Changing a minibinder against a Pif1-like 2B domain protein

The target was a DNA helicase Pif1-like 2B domain-containing protein from Pentapetalae: MANTSANVGGGKMSESDDSHKLVKIPDDLLIKEFDNPIKAIVQSTYPNLHEQYQSQEYLKCRTILTSTVESVDKINDYILSSTPGEAKEYLSADSAEKLGGPEGDALAALTPPEFLNTLSLPDFPKHQLKLKVGTPVMLLMDMDPFQGLCIGARLIITRLGNFVLGAKMLSGGNAGEEIPIPRITMSPSPSPPWPFKLKRRQYPIAVCYATTIDKSQGQSFANVGLYLPRPVSRHGELYMALSRVESKQGLKILILDEEGKASDTTTNIVYQEIFRNLK

The starting design was a 73-residue minibinder: MKPVKVWERRSKRGYLIELYKLPKEIAARYPLPQNLGEPSYELRYTNPKGRTRTMILLDREVPENINFLLDVL

Co-folded model of the target and the binder:
């Protein structure tokens, strides 16, 4: 049992899964020399950012994909801080919805806004949302599906009001039309296994220079930076990421080993042949 | 009770922009997080084909949203 695919020496796949098999990435796809790995993947994927940061065509054609929300946040924060213009910060208003009864009353005292503000969930707006004019964002709820304003739609911020944001779609039939985005009160769906229900009033968007690989599903880009500070942990995840780029020439990959240094290998749960079929 | 229209205007591109005051019974359906109170207004905008979008707003949010709609619609 323990000696299956690891003992096959010749590289032949066993019936047991090889989800932890090391895969060597072709050198022409790798970013191998860098001081700061985030700076390097950003410079590769977003060249000339200071000149192009508001261009719809530039932003529409490129993204950085990574495996964790932590890495997404670091990359998005780095890029946002690197672009020209004044940032505006938007804080959510949070409360716990009472469930009723003695347990609900006691729980309300244990869920002050300061605690609720720290809660982070996938596909849910952040307590702190920092934006500039030109920031690409992704919708976190349907606003007008008939106009293409649905979950996952990508927009570019055009105005930073106190109580409304202006934005334009990055792609689709309504290019050029500026739309209002108001704050909306939302609760997570599906609900986490908490004894309370979080209610958050915030703009229903997330900054999206970088996203997790699963959030990019169904999209295609001319340029993709794949940032792997840790190996992918899900079946098919590497294949999914590689499927987002239109051609091999638009793809760059940056891999870190356990010491934080450049690597040309990663653990993967897809077969090596996906690189041979890349156009 | 029903929401009561308190203001309207046509935009440059023919949208009908309408502001409705929400009675307390309806405002209670939109409980807001801590320290925000209850919403007081419903802002509607309807394109020339008759499709309506709606925002539920606090008093202080209304002027900026109206100005935005008048500017872009």

The site combined strands and loops. The target's F163, V164, P180 and P182 offered nonpolar surface, with charged D144, R159, E178 and R201 around them. The binder laid its second helix, including E61, E64, N65 and F68, across this patch, ran its fourth strand alongside, and reached the target's A93 and D94 with a loop around P33. Throughout, residues numbered up to 73 are the binder's and higher numbers are the target's.

All structures and binding outcomes here came from computation, and none was measured. Each candidate was built on the best design so far, the parent, and compared with it.

M55E+E64Q+V72E, placed in the parent, seemed highly unfavorable to predicted binding. The model could no longer dock the binder with confidence. M55 had rested on the target's P180 and P182, V72 had lain against E178, and E64 had hydrogen-bonded to the backbone of N162 and F163. The candidate put one carboxylate beside prolines and another beside a glutamate, while neutralizing a well-placed hydrogen-bond acceptor. Any of these could have been costly.

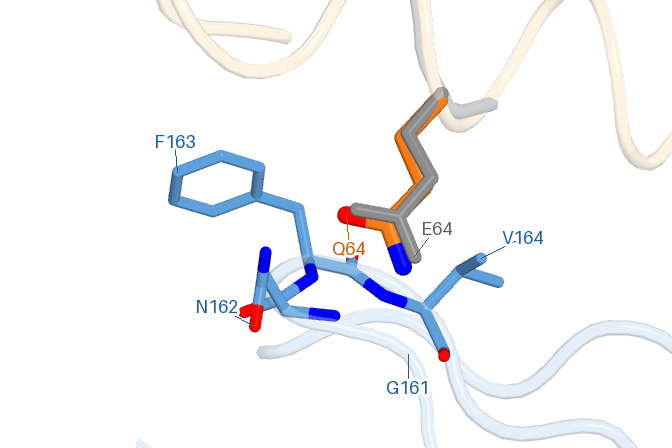
E64Q, overlaid on the parent's pose, by the target's G161, N162, F163 and V164, with the old side chain gray, the new one orange and target residues blue. In every panel, a dashed line is a polar contact in that particular model; some don't hold up in repeat predictions, and the text doesn't count them.

In a word, the prediction for P31V+L32M+I56A was worse. In the loop, V31 leaned on the target's K199, which proline had only grazed, and M32 kept leucine's contact with R201. On the fourth strand, however, the backbone hydrogen bond from position 56 to R201 disappeared. Isoleucine favors strand geometry more than alanine does, so I56A may have loosened that edge, though it was not tested alone.

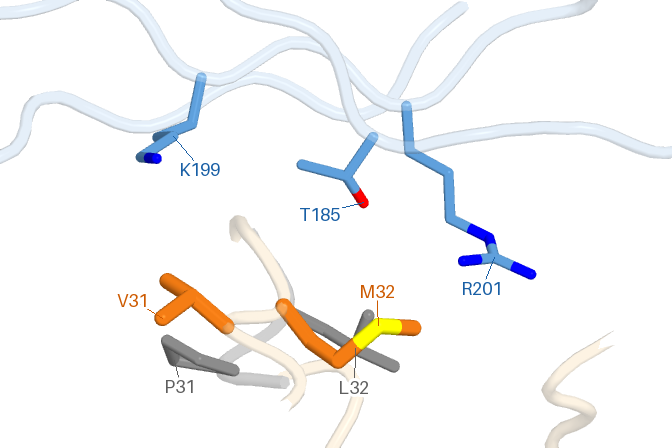
L32M and P31V with the target's T185, K199 and R201.

The Y45K mutant was expected to bind less avidly than the parent. The tyrosine, on the third strand, had touched the target's P180, whereas lysine found no lasting partner. A new salt bridge between the binder's R13 and the target's E177 did not compensate. A flexible, charged side chain was probably a poorer neighbor for proline than an aromatic ring.

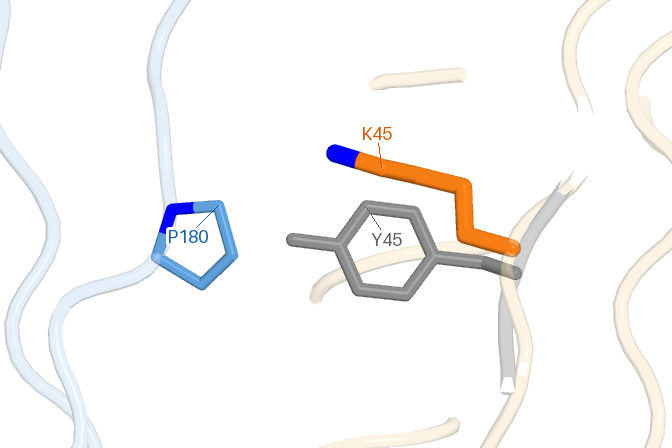
Y45K beside the target's P180.

With P33Y, predicted recognition of the target continued essentially unaltered. Proline had sat against the target's A93, D94 and R201, and tyrosine kept only R201. Either the lost contacts were worth little or the larger ring made up for them. The starting design remained the parent.

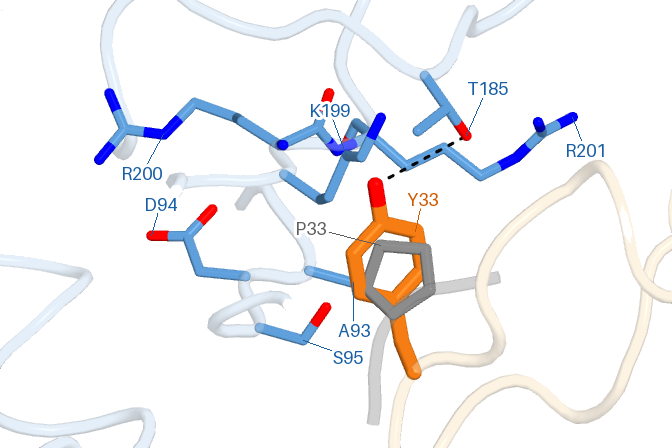
P33Y with the surrounding target residues, including A93, D94 and R201.

On this prediction, F68N made binding far weaker, leaving no reliable bound arrangement. From the second helix, the phenylalanine had nestled among the target's V164, G166, I179 and P180 and the side chains of R159 and E178. Asparagine is smaller and polar, so it presumably left that surface uncovered and offered an amide where a hydrocarbon fitted best.

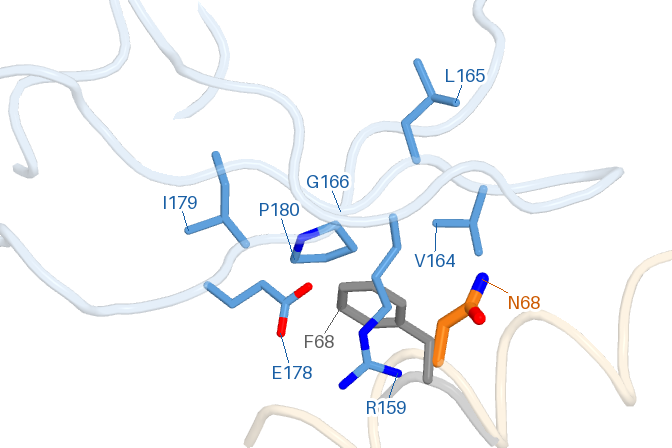
F68N, overlaid on the parent's pose, among the target's R159, V164, G166, E178, I179 and P180.

The binder with E61R was a much weaker predicted hit than the parent. Its position on the target became uncertain. E61, on the same helix, had lain against the target's F163 and formed a salt bridge with R201. Arginine removed that pairing and would have brought like charges together.

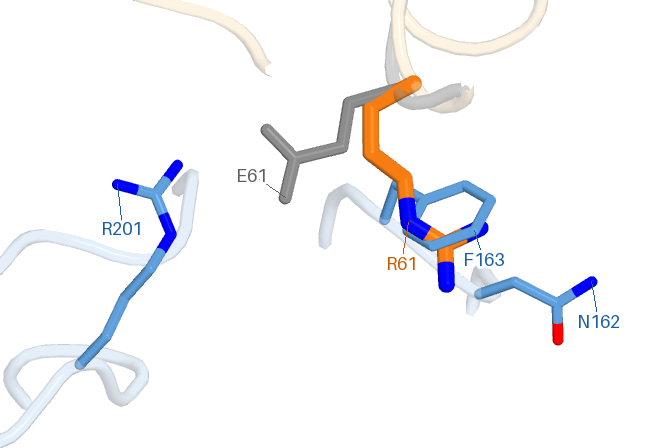
E61R, overlaid on the parent's pose, near the target's N162, F163 and R201.

Y15L appeared inconsequential for modelled binding. This second-strand tyrosine had only brushed the target's E177, and leucine made no persistent contact. Elsewhere, L58 met R201, V72 met R159 and L73 met P180, while L36 left R201 and the D71 salt bridge to R159 lapsed. These peripheral contacts were apparently exchangeable, and the change was not kept.

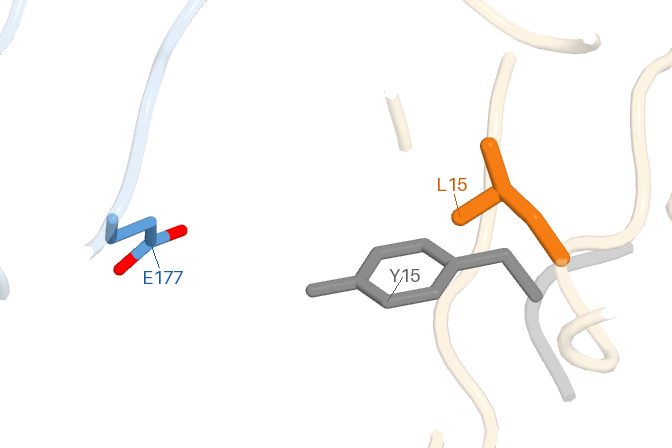
Y15L near the target's E177.

The computed verdict on Y15F+P33R+F68V was much worse. No dependable complex emerged. Positions 15 and 33 had each tolerated a different substitution, which directed suspicion at F68V: valine is hydrophobic but short, and a poor helix former. Still, R33 would have placed a positive charge near the target's R201, so the blame could not be assigned.

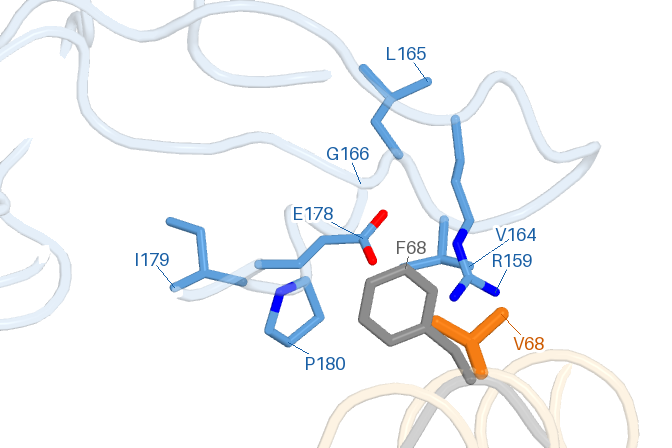
F68V, overlaid on the parent's pose, among the target's R159, V164, G166, E178, I179 and P180.

The L36Y+E61Q+E64F mutant was predicted to bind far less avidly than the parent, and it had no well-defined docking position. Q61 lacked the charge for the salt bridge to the target's R201, and the F64 side chain could not hydrogen-bond to the backbone of N162 and F163. Y36 also added bulk where leucine had met A93 and R201. Losing both glutamates was a plausible cause, but the changes were not separated.

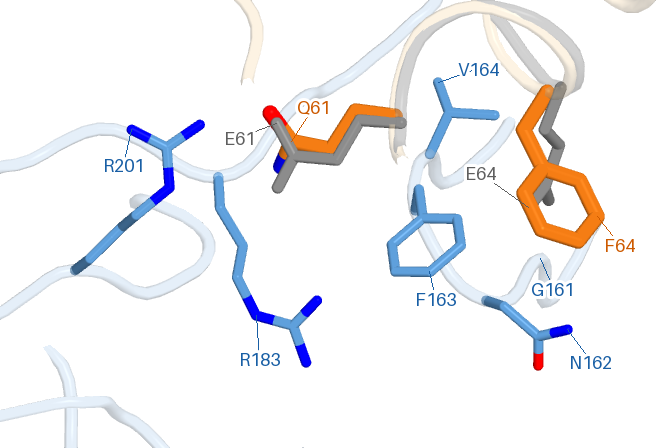
E64F and E61Q, overlaid on the parent's pose, with the target's G161 to V164, R183 and R201.

When R13D+E61R+N65F was made, predicted recognition deteriorated sharply. Again the model could not settle on a complex. R13, in a loop, had no regular partner in the parent, whereas N65 had hydrogen-bonded to the backbone of the target's F163 and touched V164. Phenylalanine could not supply that bond. Since E61R alone had been comparably damaging, however, this candidate said little about the other two changes.

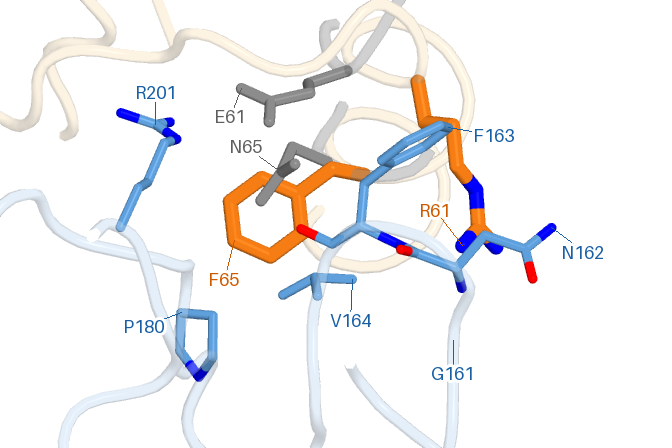
E61R and N65F, overlaid on the parent's pose, with the target's G161 to V164, P180 and R201.

By the model's estimate, Y15D+L32A+F68L made binding weaker. L68 still reached the target's V164 and P180 but lost R159, G166, E178 and I179. A32 gave up the contact with R201, and D15 had no consistent partner. The binder did stay docked, unlike the candidates with asparagine or valine at 68. This suggested that leucine could partly stand in for the ring, although the accompanying changes blurred the comparison.

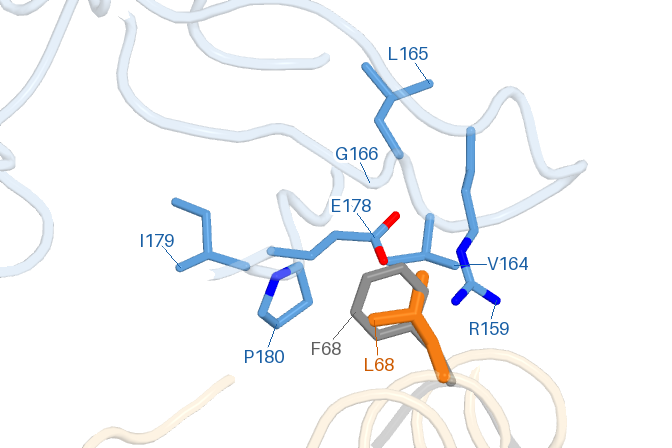
F68L among the target's R159, V164, G166, E178, I179 and P180.

The binder with P33S came out as a predicted hit comparable to the parent. Serine only skimmed the target's A93. L36 lost A93 and R201, V72 lost E178, and L58 picked up R201. With both a large ring and a small polar residue tolerated, the proline's contacts looked dispensable. The parent stayed as it was.

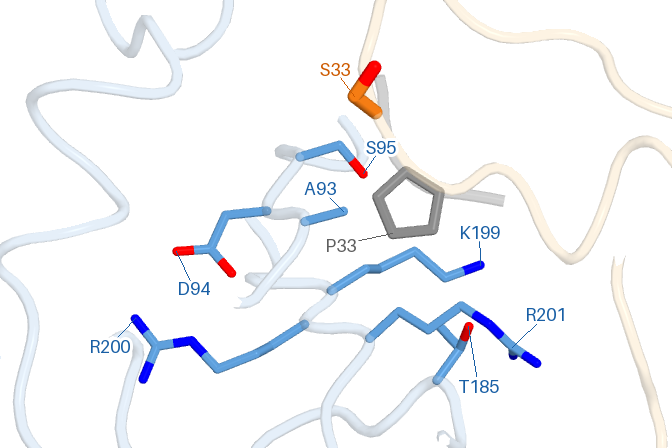
P33S with the surrounding target residues, including A93, D94 and R201.

E61W seemed strongly unfavorable to computed binding, with no trustworthy placement on the target. Tryptophan might in principle have stacked against the target's F163 or R201, but it was bulky and could not form the salt bridge. Arginine, tryptophan and, in combination, glutamine had all fared badly here, and the simplest inference was that the negative charge mattered.

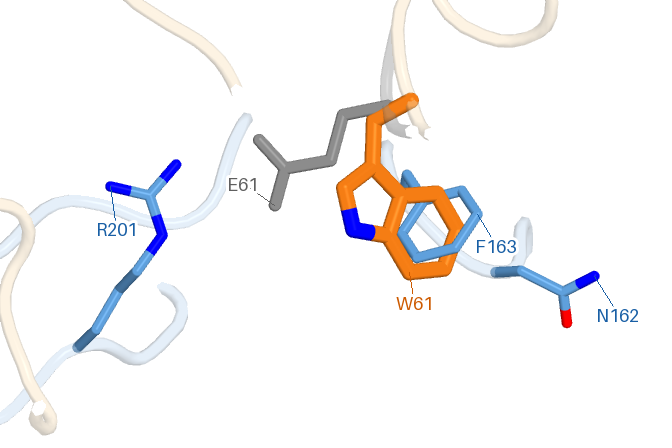
E61W, overlaid on the parent's pose, near the target's N162, F163 and R201.

Summed up in a word, the forecast for R9K+N35Q+L73N was better. None of the original residues had held a stable contact with the target, and neither K9, in the first strand, nor N73, at the C terminus, gained one. In the loop, however, Q35 hydrogen-bonded to the backbone of the target's D94, and neighboring Q34 made a backbone hydrogen bond to S95. Glutamine's extra reach may have helped engage this strand, but N35Q was never isolated. All three changes were carried forward as the new parent.

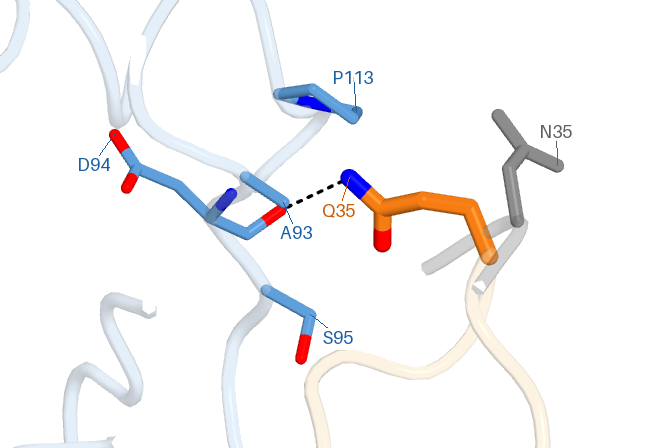
N35Q with the target's A93, D94, S95 and P113.

The Y45M mutant was expected to bind less avidly than this new parent. Y45 had by then only a marginal contact with the target's P180, and methionine held none. L69 moved against P180, while L32 lost a backbone hydrogen bond to K199. These small shifts did not clearly explain the result. As lysine had also been unfavorable, the tyrosine may have supported the binder's own structure behind the interface.

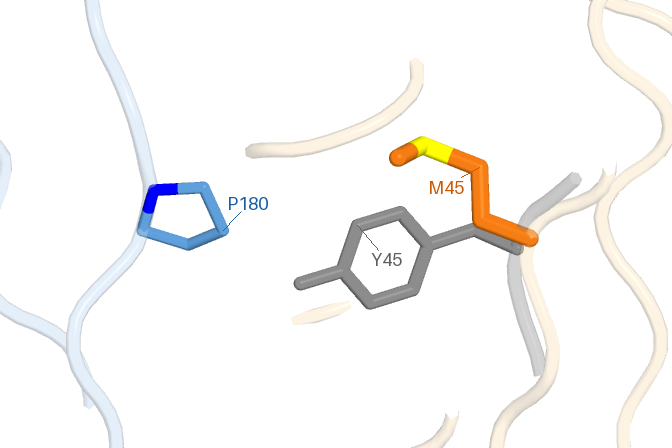
Y45M beside the target's P180.

With P31L, predicted recognition improved. Proline had only grazed the target's T185 and K199, whereas leucine lay against R201. The loop also shifted: Y30 gained a backbone hydrogen bond to T185, and L32 took over A93 and D94 from P33 while giving up its hydrogen bond to K199. Replacing proline probably freed the backbone to fit better, and leucine added nonpolar surface against the arginine. The change was kept.

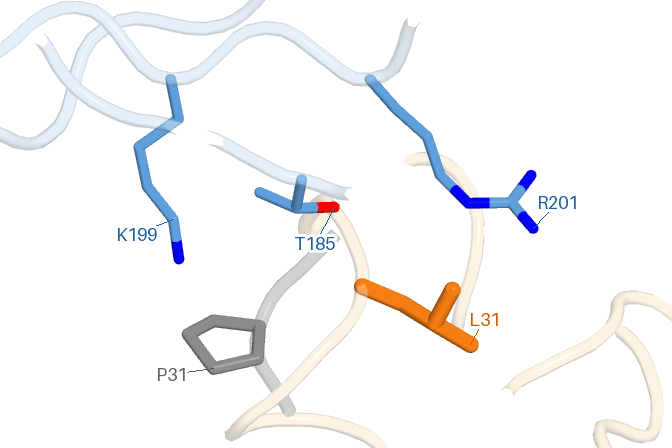
P31L with the target's T185, K199 and R201.

The best design overall thus carried R9K+P31L+N35Q+L73N: MKPVKVWEKRSKRGYLIELYKLPKEIAARYLLPQQLGEPSYELRYTNPKGRTRTMILLDREVPENINFLLDVN

It was predicted to bind far better than the start, with a confidently modelled interface. The main contacts of the second helix and fourth strand remained, while L32 now spanned the target's A93, D94, S95, K199 and R201. The hydrogen bond to the D94 backbone came from Q34 here, so the one seen earlier from Q35 was not a fixed feature.

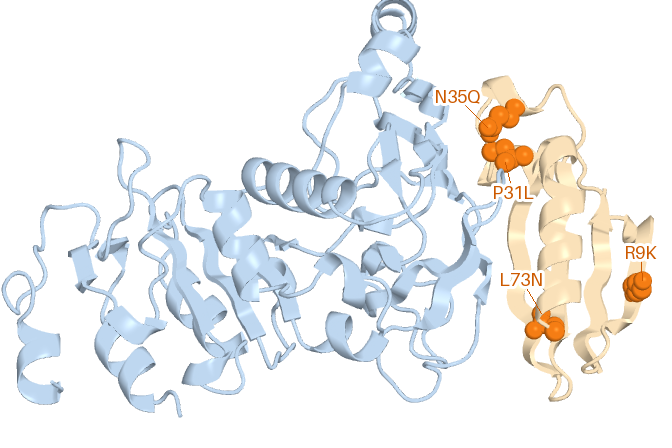
The final complex, with the target pale blue, the binder pale orange and side chains that differ from the start as orange spheres.

For this target, the predictions favored a large aromatic at binder position 68, covering V164, I179 and P180, and a glutamate at 61 paired with R201. They also favored keeping tyrosine at 45. E64 and N65 bonding to the target's N162–F163 backbone, M55 on its prolines, and the I56 backbone bond to R201 looked worth preserving, although these residues were changed only in combinations. The gains coincided with a closer fit of the loop, with leucines at 31 and 32 against R201 and a glutamine reaching the D94 backbone, while positions 15 and 33 tolerated the single changes tried. The predictions argued against a small or polar residue at 68, against losing the negative charge at 61 and, more tentatively, against placing acids beside the target's P180 or E178.